Target, a PRC-barrel domain-containing protein from an Actinomycetes bacterium: MRSRPATELLRLPVRLRGIRLGRPIDLLLDPVEWRALGFVVHCGDEGSRFLVFAAADLLEDAIDVSSVLLLLEDVGFYRDRSRSLRDLLGDELRDLLVGPDGSIEALVVERDGVVQRIDPTGVPVEPEHVSTA

Starting binder, a nanobody: QVQLQESGGGLVQAGGSLRLSCAASGSFFILMDYGWYRQAPGKEREFVAAISWNGRTKYADSVKGRFTISRDNAKNTVYLQMNSLKPEDTAVYYCAVIVGGVTSAKYWGQGTQVTVSS

Here is the predicted structure of the unmutated complex.
């Protein structure tokens, strides 16, 4: 399975057997090991739930779960122990590339109009094709 | 794992200036918050300054207006510019990663000695 932009994952519905249960509104990251912990999922009137990354089946068009029981109620517990992707994204950090196992394989950053892919050590791996005049 | 290396300490006269550097390796530098802490002989380690991943800063009251923390994401380096130094600034200065709040620091460097003579 290929790595995927985190912002792409946040556009996918969360489903159980084709039935939409909610939408992801954030991806929570381990602040020490820099792995995806899971998704904060907005479930309409029921509020937010936490979906552990390993429990999600990442399809091209959806985030599938095998049971509603995988949507955990204690979102605050995970937020207190993590970094929020929504908080990290901004003028410099444009995206993260997330591997199928939850590893953060690269950062996508913009500096001086140039979009770059940076590996875990902070060294540019391969630049995006963006001309800066 | 994150590794931090402080440098730039030394002996300086009161009223002088020093610039400390904290080089980070083995990490996603851009994503992390950093702090400077100091410990004088016989005292507890105390917070000096912090800088978040997005550039927001915080200072201990004792150093406000004299010290400036900054970061250079391209060089994976955090700086502490120390001006108007006083003998009470004498300490070993440590750089650390901040995980929760300024009281939750990890991955301490080895420290660099700053000595301010009167």
């Amino acid at each position: 399975m290929r790595s995927r932009p985190a912002t792409e994952l946040l556009r996918l519905p969360v489903r159980l057997r084709g039935i939409r249960l909610g939408r992801p509104i954030d991806l929570l990251l381990d602040p020490v090991e820099w792995r995806a912990l899971g998704f904060v999922v907005h479930c309409g009137d029921e509020g937010s739930r936490f979906l552990v990354f390993a429990a999600a089946d990442l399809l091209e068009d959806a985030i599938d779960v095998s049971s509603v029981l995988l949507l955990l109620e204690d979102v605050g517990f995970y937020r207190d122990r993590s970094r929020s992707l929504r908080d990290l994204l901004g003028d410099e950090l444009r995206d993260l590339l997330v591997g199928p196992d939850g590893s953060i394989e690269a950062l996508v950053v913009e500096r001086d109009g140039v979009v770059q892919r940076i590996d875990p050590t902070g060294v540019p791996v391969e630049p995006e094709h963006v001309s800066t005049a | 794992q994150v590794q931090l290396q402080e440098s730039g300490g030394g002996l300086v006269q009161a009223g002088g200036s020093l610039r400390l550097s904290c080089a980070a390796s083995g990490s996603f530098f851009i994503l992390m918050d950093y702090g400077w802490y100091r410990q004088a002989p016989g005292k507890e380690r105390e917070f000096v300054a912090a800088i978040s991943w997005n550039g927001r800063t915080k200072y201990a009251d004792s150093v406000k207006g004299r010290f400036t923390i900054s970061r250079d994401n391209a060089k994976n380096t955090v700086y502490l510019q120390m001006n108007s130094l006083k003998p009470e600034d004498t300490a070993v200065y440590y750089c650390a990663v901040i995980v929760g709040g300024v009281t939750s620091a990890k991955y301490w460097g080895q420290g660099t000695q700053v000595t301010v003579s009167s």

The site on the target combined a hydrophobic patch (W34, I104, L107, P120), a loop carrying P31 and V32, and a more polar stretch around R83, D87 and L88. Initially, the binder's CDR1 covered the patch, CDR3 met the loop and CDR2 lay against the polar stretch. Numbering is sequential along each chain and follows no antibody scheme. Every structure and binding outcome here was computed rather than measured.

Design 1 made F28L in CDR1, where the phenylalanine rested against target W34, I104, L107 and P120 and shared a backbone hydrogen bond with P120. Think of F28L as roughly neutral for predicted binding; the starting sequence remained the current lead. The pose shifted, L28 kept only target W34, and binder S27 picked up target P120, perhaps offsetting the losses.

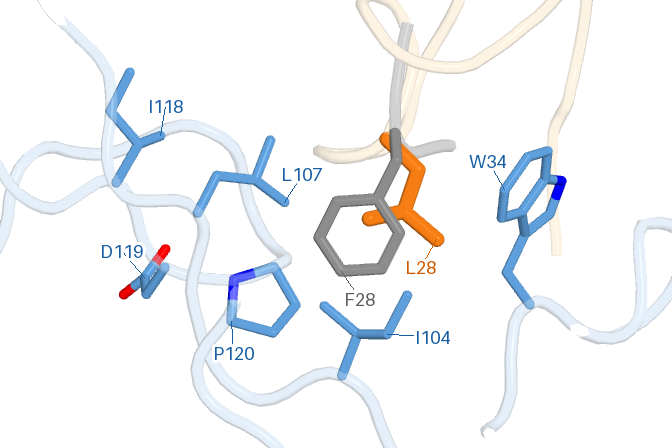
F28L near target W34, I104, L107 and P120, with the old side chain gray, the new one orange and target residues blue. Only one of the repeated predictions is pictured each time, with dashes for its possible hydrogen bonds; only those that persist from model to model count as bonds in the text.

Design 2 removed the same ring from the hydrophobic patch with F28V. If tested, it would be expected to come out behind the current lead. No reliable pose emerged. Valine may be too short to reach a surface that leucine could still partly cover.

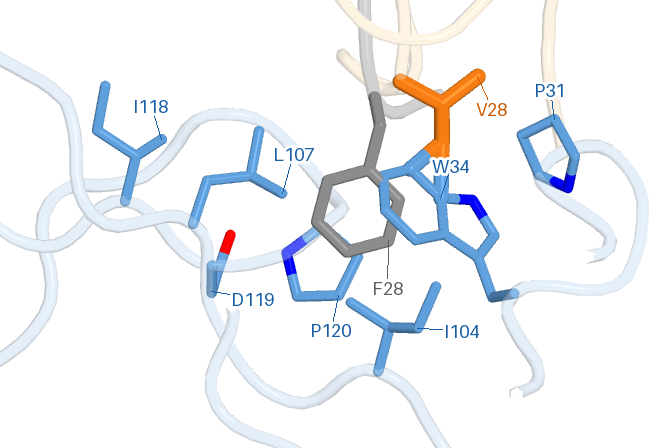
F28V near target W34, I104, L107 and P120.

Design 3 introduced G100L in CDR3, at a glycine with no consistent target contact. With G100L installed, the nanobody was predicted to be a superior binder, and it became the current lead. L100 lay against target P31 and R81, while binder L31 traded target L107 for L93. The leucine probably filled unused space beside the proline ring and the arginine's aliphatic stem.

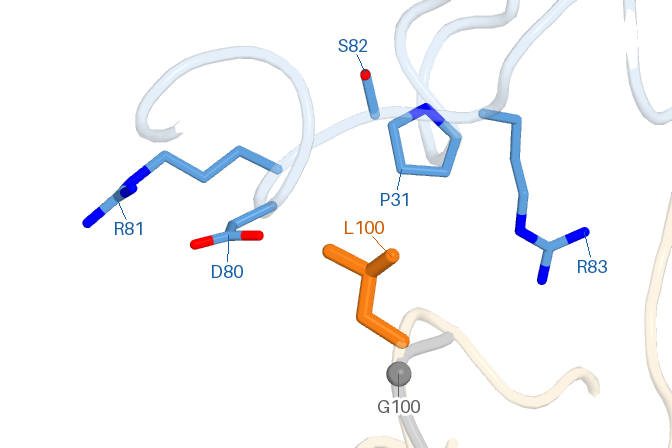
G100L near target P31, R81 and R83.

Design 4 added M32W in CDR1, where methionine touched only target W34. Think of M32W as a large upgrade to predicted binding; it was carried forward. W32 spanned target P31, V32 and W34, binder S27 gained target P120, and binder L31 returned from target L93 to L107. The broad indole likely bridged loop and patch better than a thin, flexible chain.

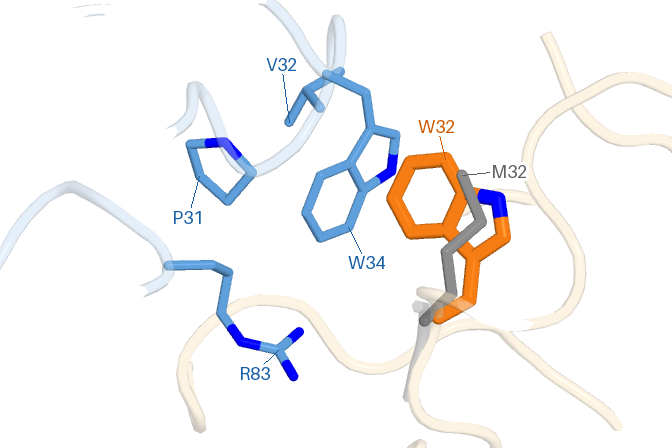
M32W near target P31, V32 and W34.

Design 5 made W32E, replacing the ring that covered target P31, V32 and W34. In a test, it would be expected to trail the current lead. E32 touched and hydrogen-bonded to target W34, but the pose moved and hydrogen bonds to the target backbone at P120 and D87 disappeared. A carboxylate seemed a poor match for this nonpolar surface.

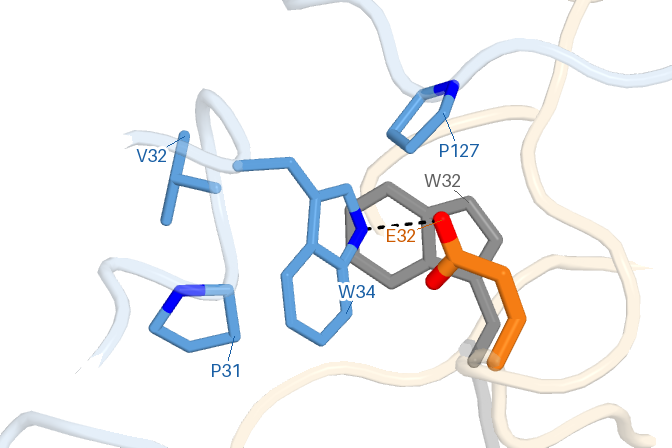
W32E near target P31, V32 and W34.

Design 6 placed G26H in CDR1, where glycine only grazed target P120 and T121. With G26H installed, the nanobody was modelled as a far inferior binder. H26 found no stable partner, although binder I30 gained target E92. The contacts did not explain so large a drop.

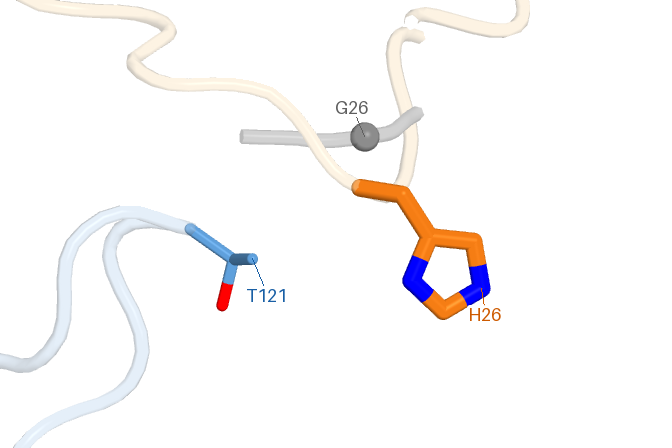
G26H near target T121.

Design 7 made Y107I in CDR3, at a tyrosine that just brushed target V32. Think of Y107I as a large downgrade to predicted binding. I107 made no lasting contact, and binder W53 lost its hydrogen bond to the target D87 backbone. The tyrosine may have supported the shape of CDR3, since its own contact seemed too slight to account for the result.

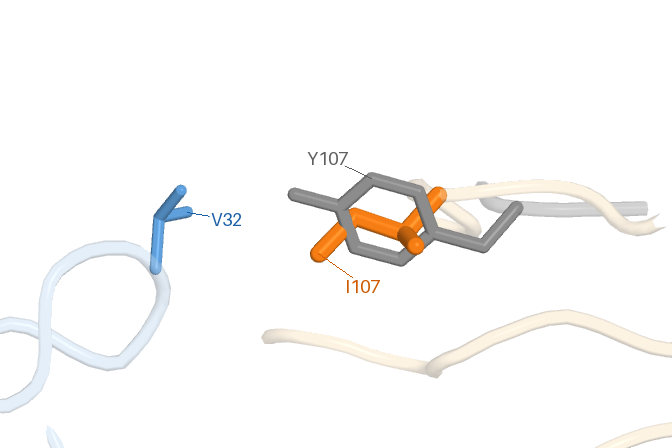
Y107I near target V32.

Design 8 introduced L31F in CDR1, where leucine sat against target W34 and L107. If tested, it would be expected to finish far behind the current lead. The binder could not be placed with confidence, possibly because the rigid ring was too large for the space.

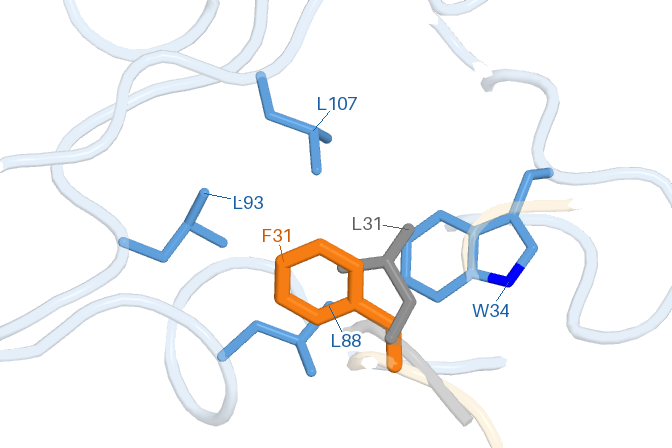
L31F near target W34, L88, L93 and L107.

Design 9 made F28E, at the phenylalanine still covering target W34, I104, L107 and P120. With this mutation, the nanobody was predicted to be a much poorer binder. There was no dependable pose. Burying a charge in the hydrophobic patch would probably cost hydration with little in return.

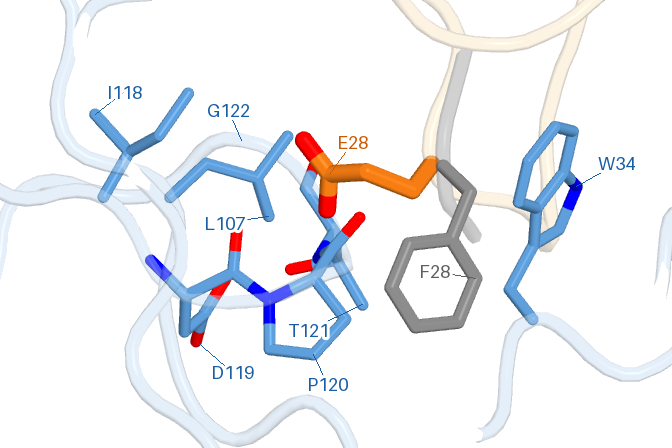
F28E, laid onto the earlier design's pose, near target W34, L107 and P120.

Design 10 tried L31I, exchanging the leucine on target W34 and L107 for its isomer. Think of L31I as a severe downgrade to computed binding. No trustworthy pose was found. Isoleucine branches closer to the backbone, which suggested that shape mattered here as well as hydrophobicity.

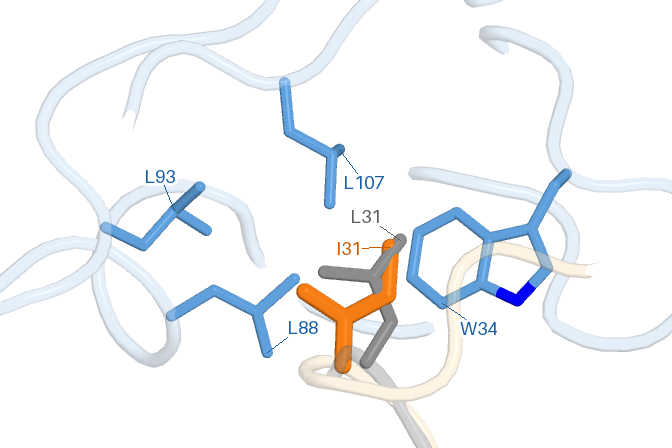
L31I near target W34, L88, L93 and L107.

Design 11 made G26Y, at the glycine skirting target P120 and T121. If tested, it would be expected to fall behind the current lead. Y26 reached target W34 and its neighbours gained contacts, but binder F28 lost its backbone bond to target P120, and binder W32 left target P31 and V32. The new contacts apparently displaced more valuable ones.

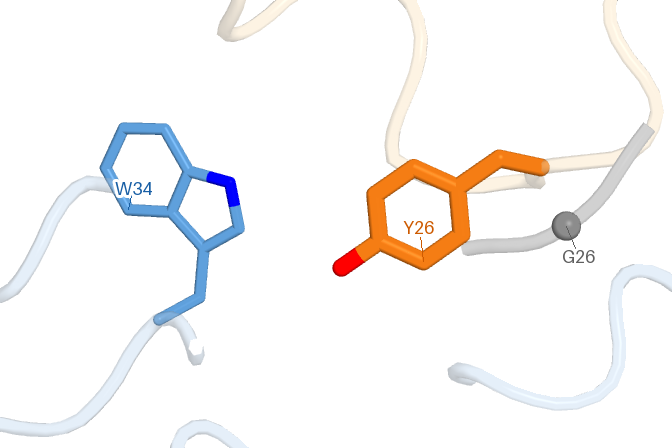
G26Y near target W34.

Design 12 introduced W53N in CDR2, where tryptophan lay across target R83, D87 and L88 and hydrogen-bonded to the D87 backbone. With W53N installed, the nanobody was predicted to bind better, and it became the current lead. N53 stayed against target L88 and hydrogen-bonded to its backbone and to target R83, while binder N54 took over the bond to target D87. A compact amide likely suited these polar groups better than a bulky ring.

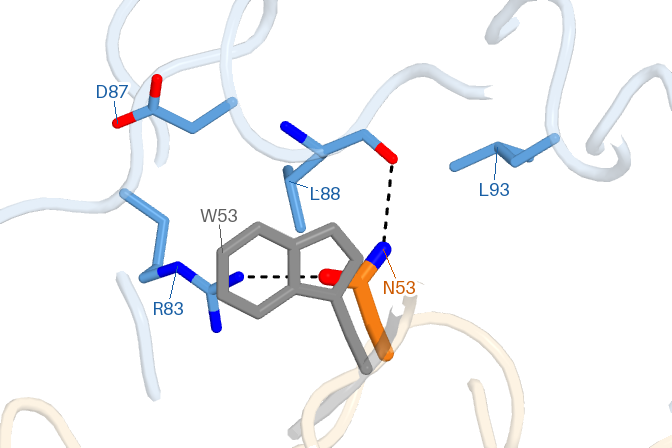
W53N near target R83, D87 and L88.

Design 13 made D33P in CDR1, where aspartate formed a salt bridge with target R83. Think of D33P as a downgrade to modelled binding. P33 scarcely reached that arginine, and binder L100 lost contact with it. The salt bridge may also have held target R83 in position for the leucine.

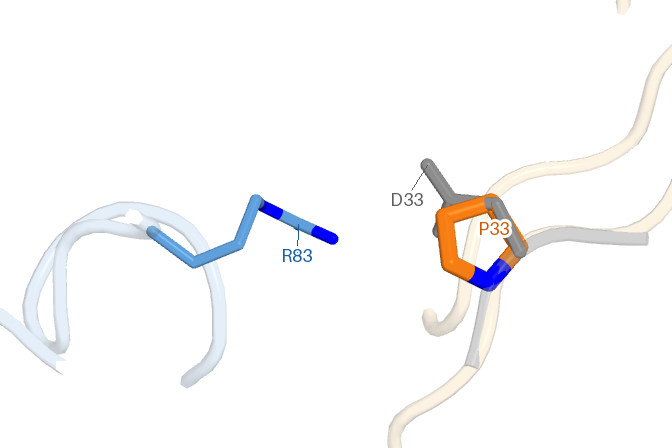
D33P near target R83.

Design 14 put L31K at the leucine contacting target W34 and L107. In a test, it would be expected to land far behind the current lead. No convincing pose formed, plausibly because the charged amine was poorly accommodated among hydrophobic residues.

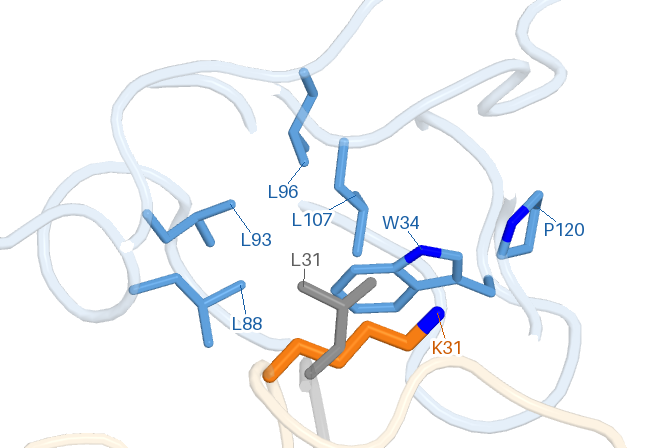
L31K near target W34, L88, L93 and L107.

Design 15 made G26V, where glycine lightly touched target P120 and T121. With G26V installed, the nanobody was predicted to be a roughly equivalent binder, and the mutation was not kept. V26 merely skimmed target P120. This position seemed to tolerate a modest side chain more readily than a ring.

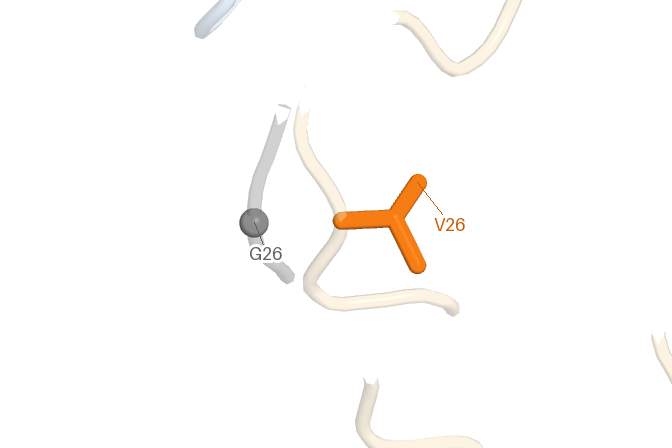
G26V, with no target residue close enough to be drawn.

Design 16 introduced N53E, at the asparagine hydrogen-bonded to target R83 and the L88 backbone. Think of N53E as a major downgrade to predicted binding. E53 formed a salt bridge with target R83 and still touched L88, and binder N73 gained a hydrogen bond to target R111. However, the bonds to the target backbone at D87 and L88 vanished, and binder L100 lost target R83. Glutamate is longer and its side chain cannot donate a hydrogen bond, which probably unravelled the network.

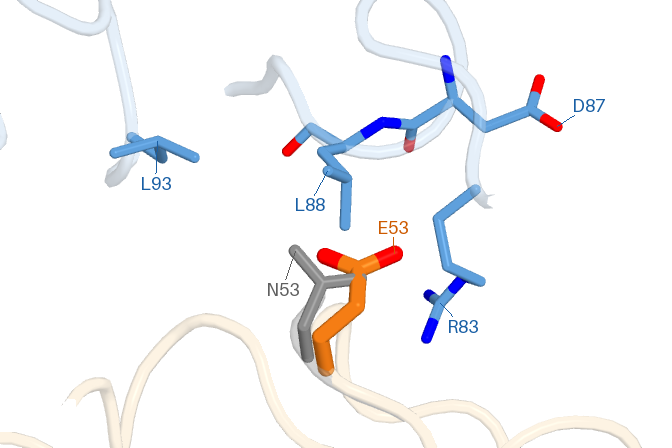
N53E near target R83, D87 and L88.

Design 17 repeated L31I, now alongside W53N, with the leucine still on target W34 and L107. If tested, it would be expected to come out behind the current lead. This time I31 could be placed, touching target W34 and L88 but missing L107, again suggesting a shape mismatch.

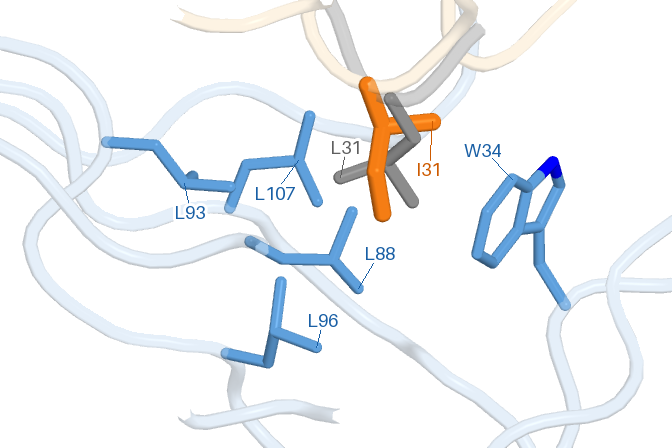
L31I near target W34, L88, L96 and L107.

The best design overall was design 12, which carried G100L, M32W and W53N. Its interface was modelled with confidence, and it was predicted to bind far better than the starting nanobody.

Final sequence: QVQLQESGGGLVQAGGSLRLSCAASGSFFILWDYGWYRQAPGKEREFVAAISNNGRTKYADSVKGRFTISRDNAKNTVYLQMNSLKPEDTAVYYCAVIVLGVTSAKYWGQGTQVTVSS

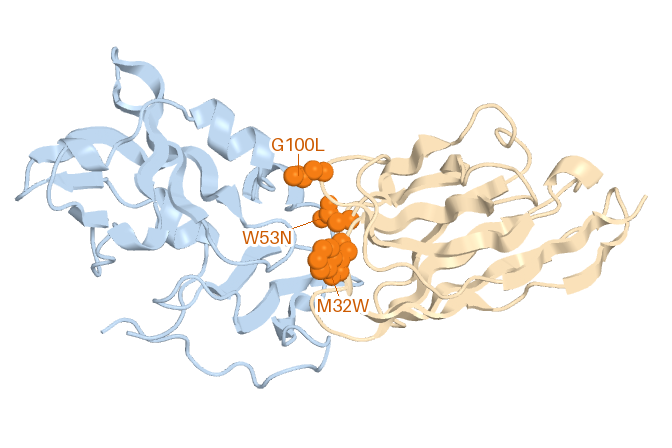
The final complex, with the target pale blue, the binder pale orange and the side chains that differ from the start as orange spheres.

Against this target, the predictions favored a hydrophobic CDR1 gathered around target W34. That meant phenylalanine at binder position 28 (leucine was tolerated), leucine specifically at 31, and tryptophan at 32, the largest single gain. In CDR3, they favored leucine at 100 against target P31, R81 and R83, beside binder V99 on the target loop. At the polar stretch, they favored aspartate at binder position 33 to pair with target R83, and a small neutral amide at 53 that, together with binder N54, hydrogen-bonded to the target backbone. On the binder, they argued against glutamate at 28, 32 or 53, valine at 28, lysine, phenylalanine or isoleucine at 31, rings at 26, proline at 33 and isoleucine in place of Y107.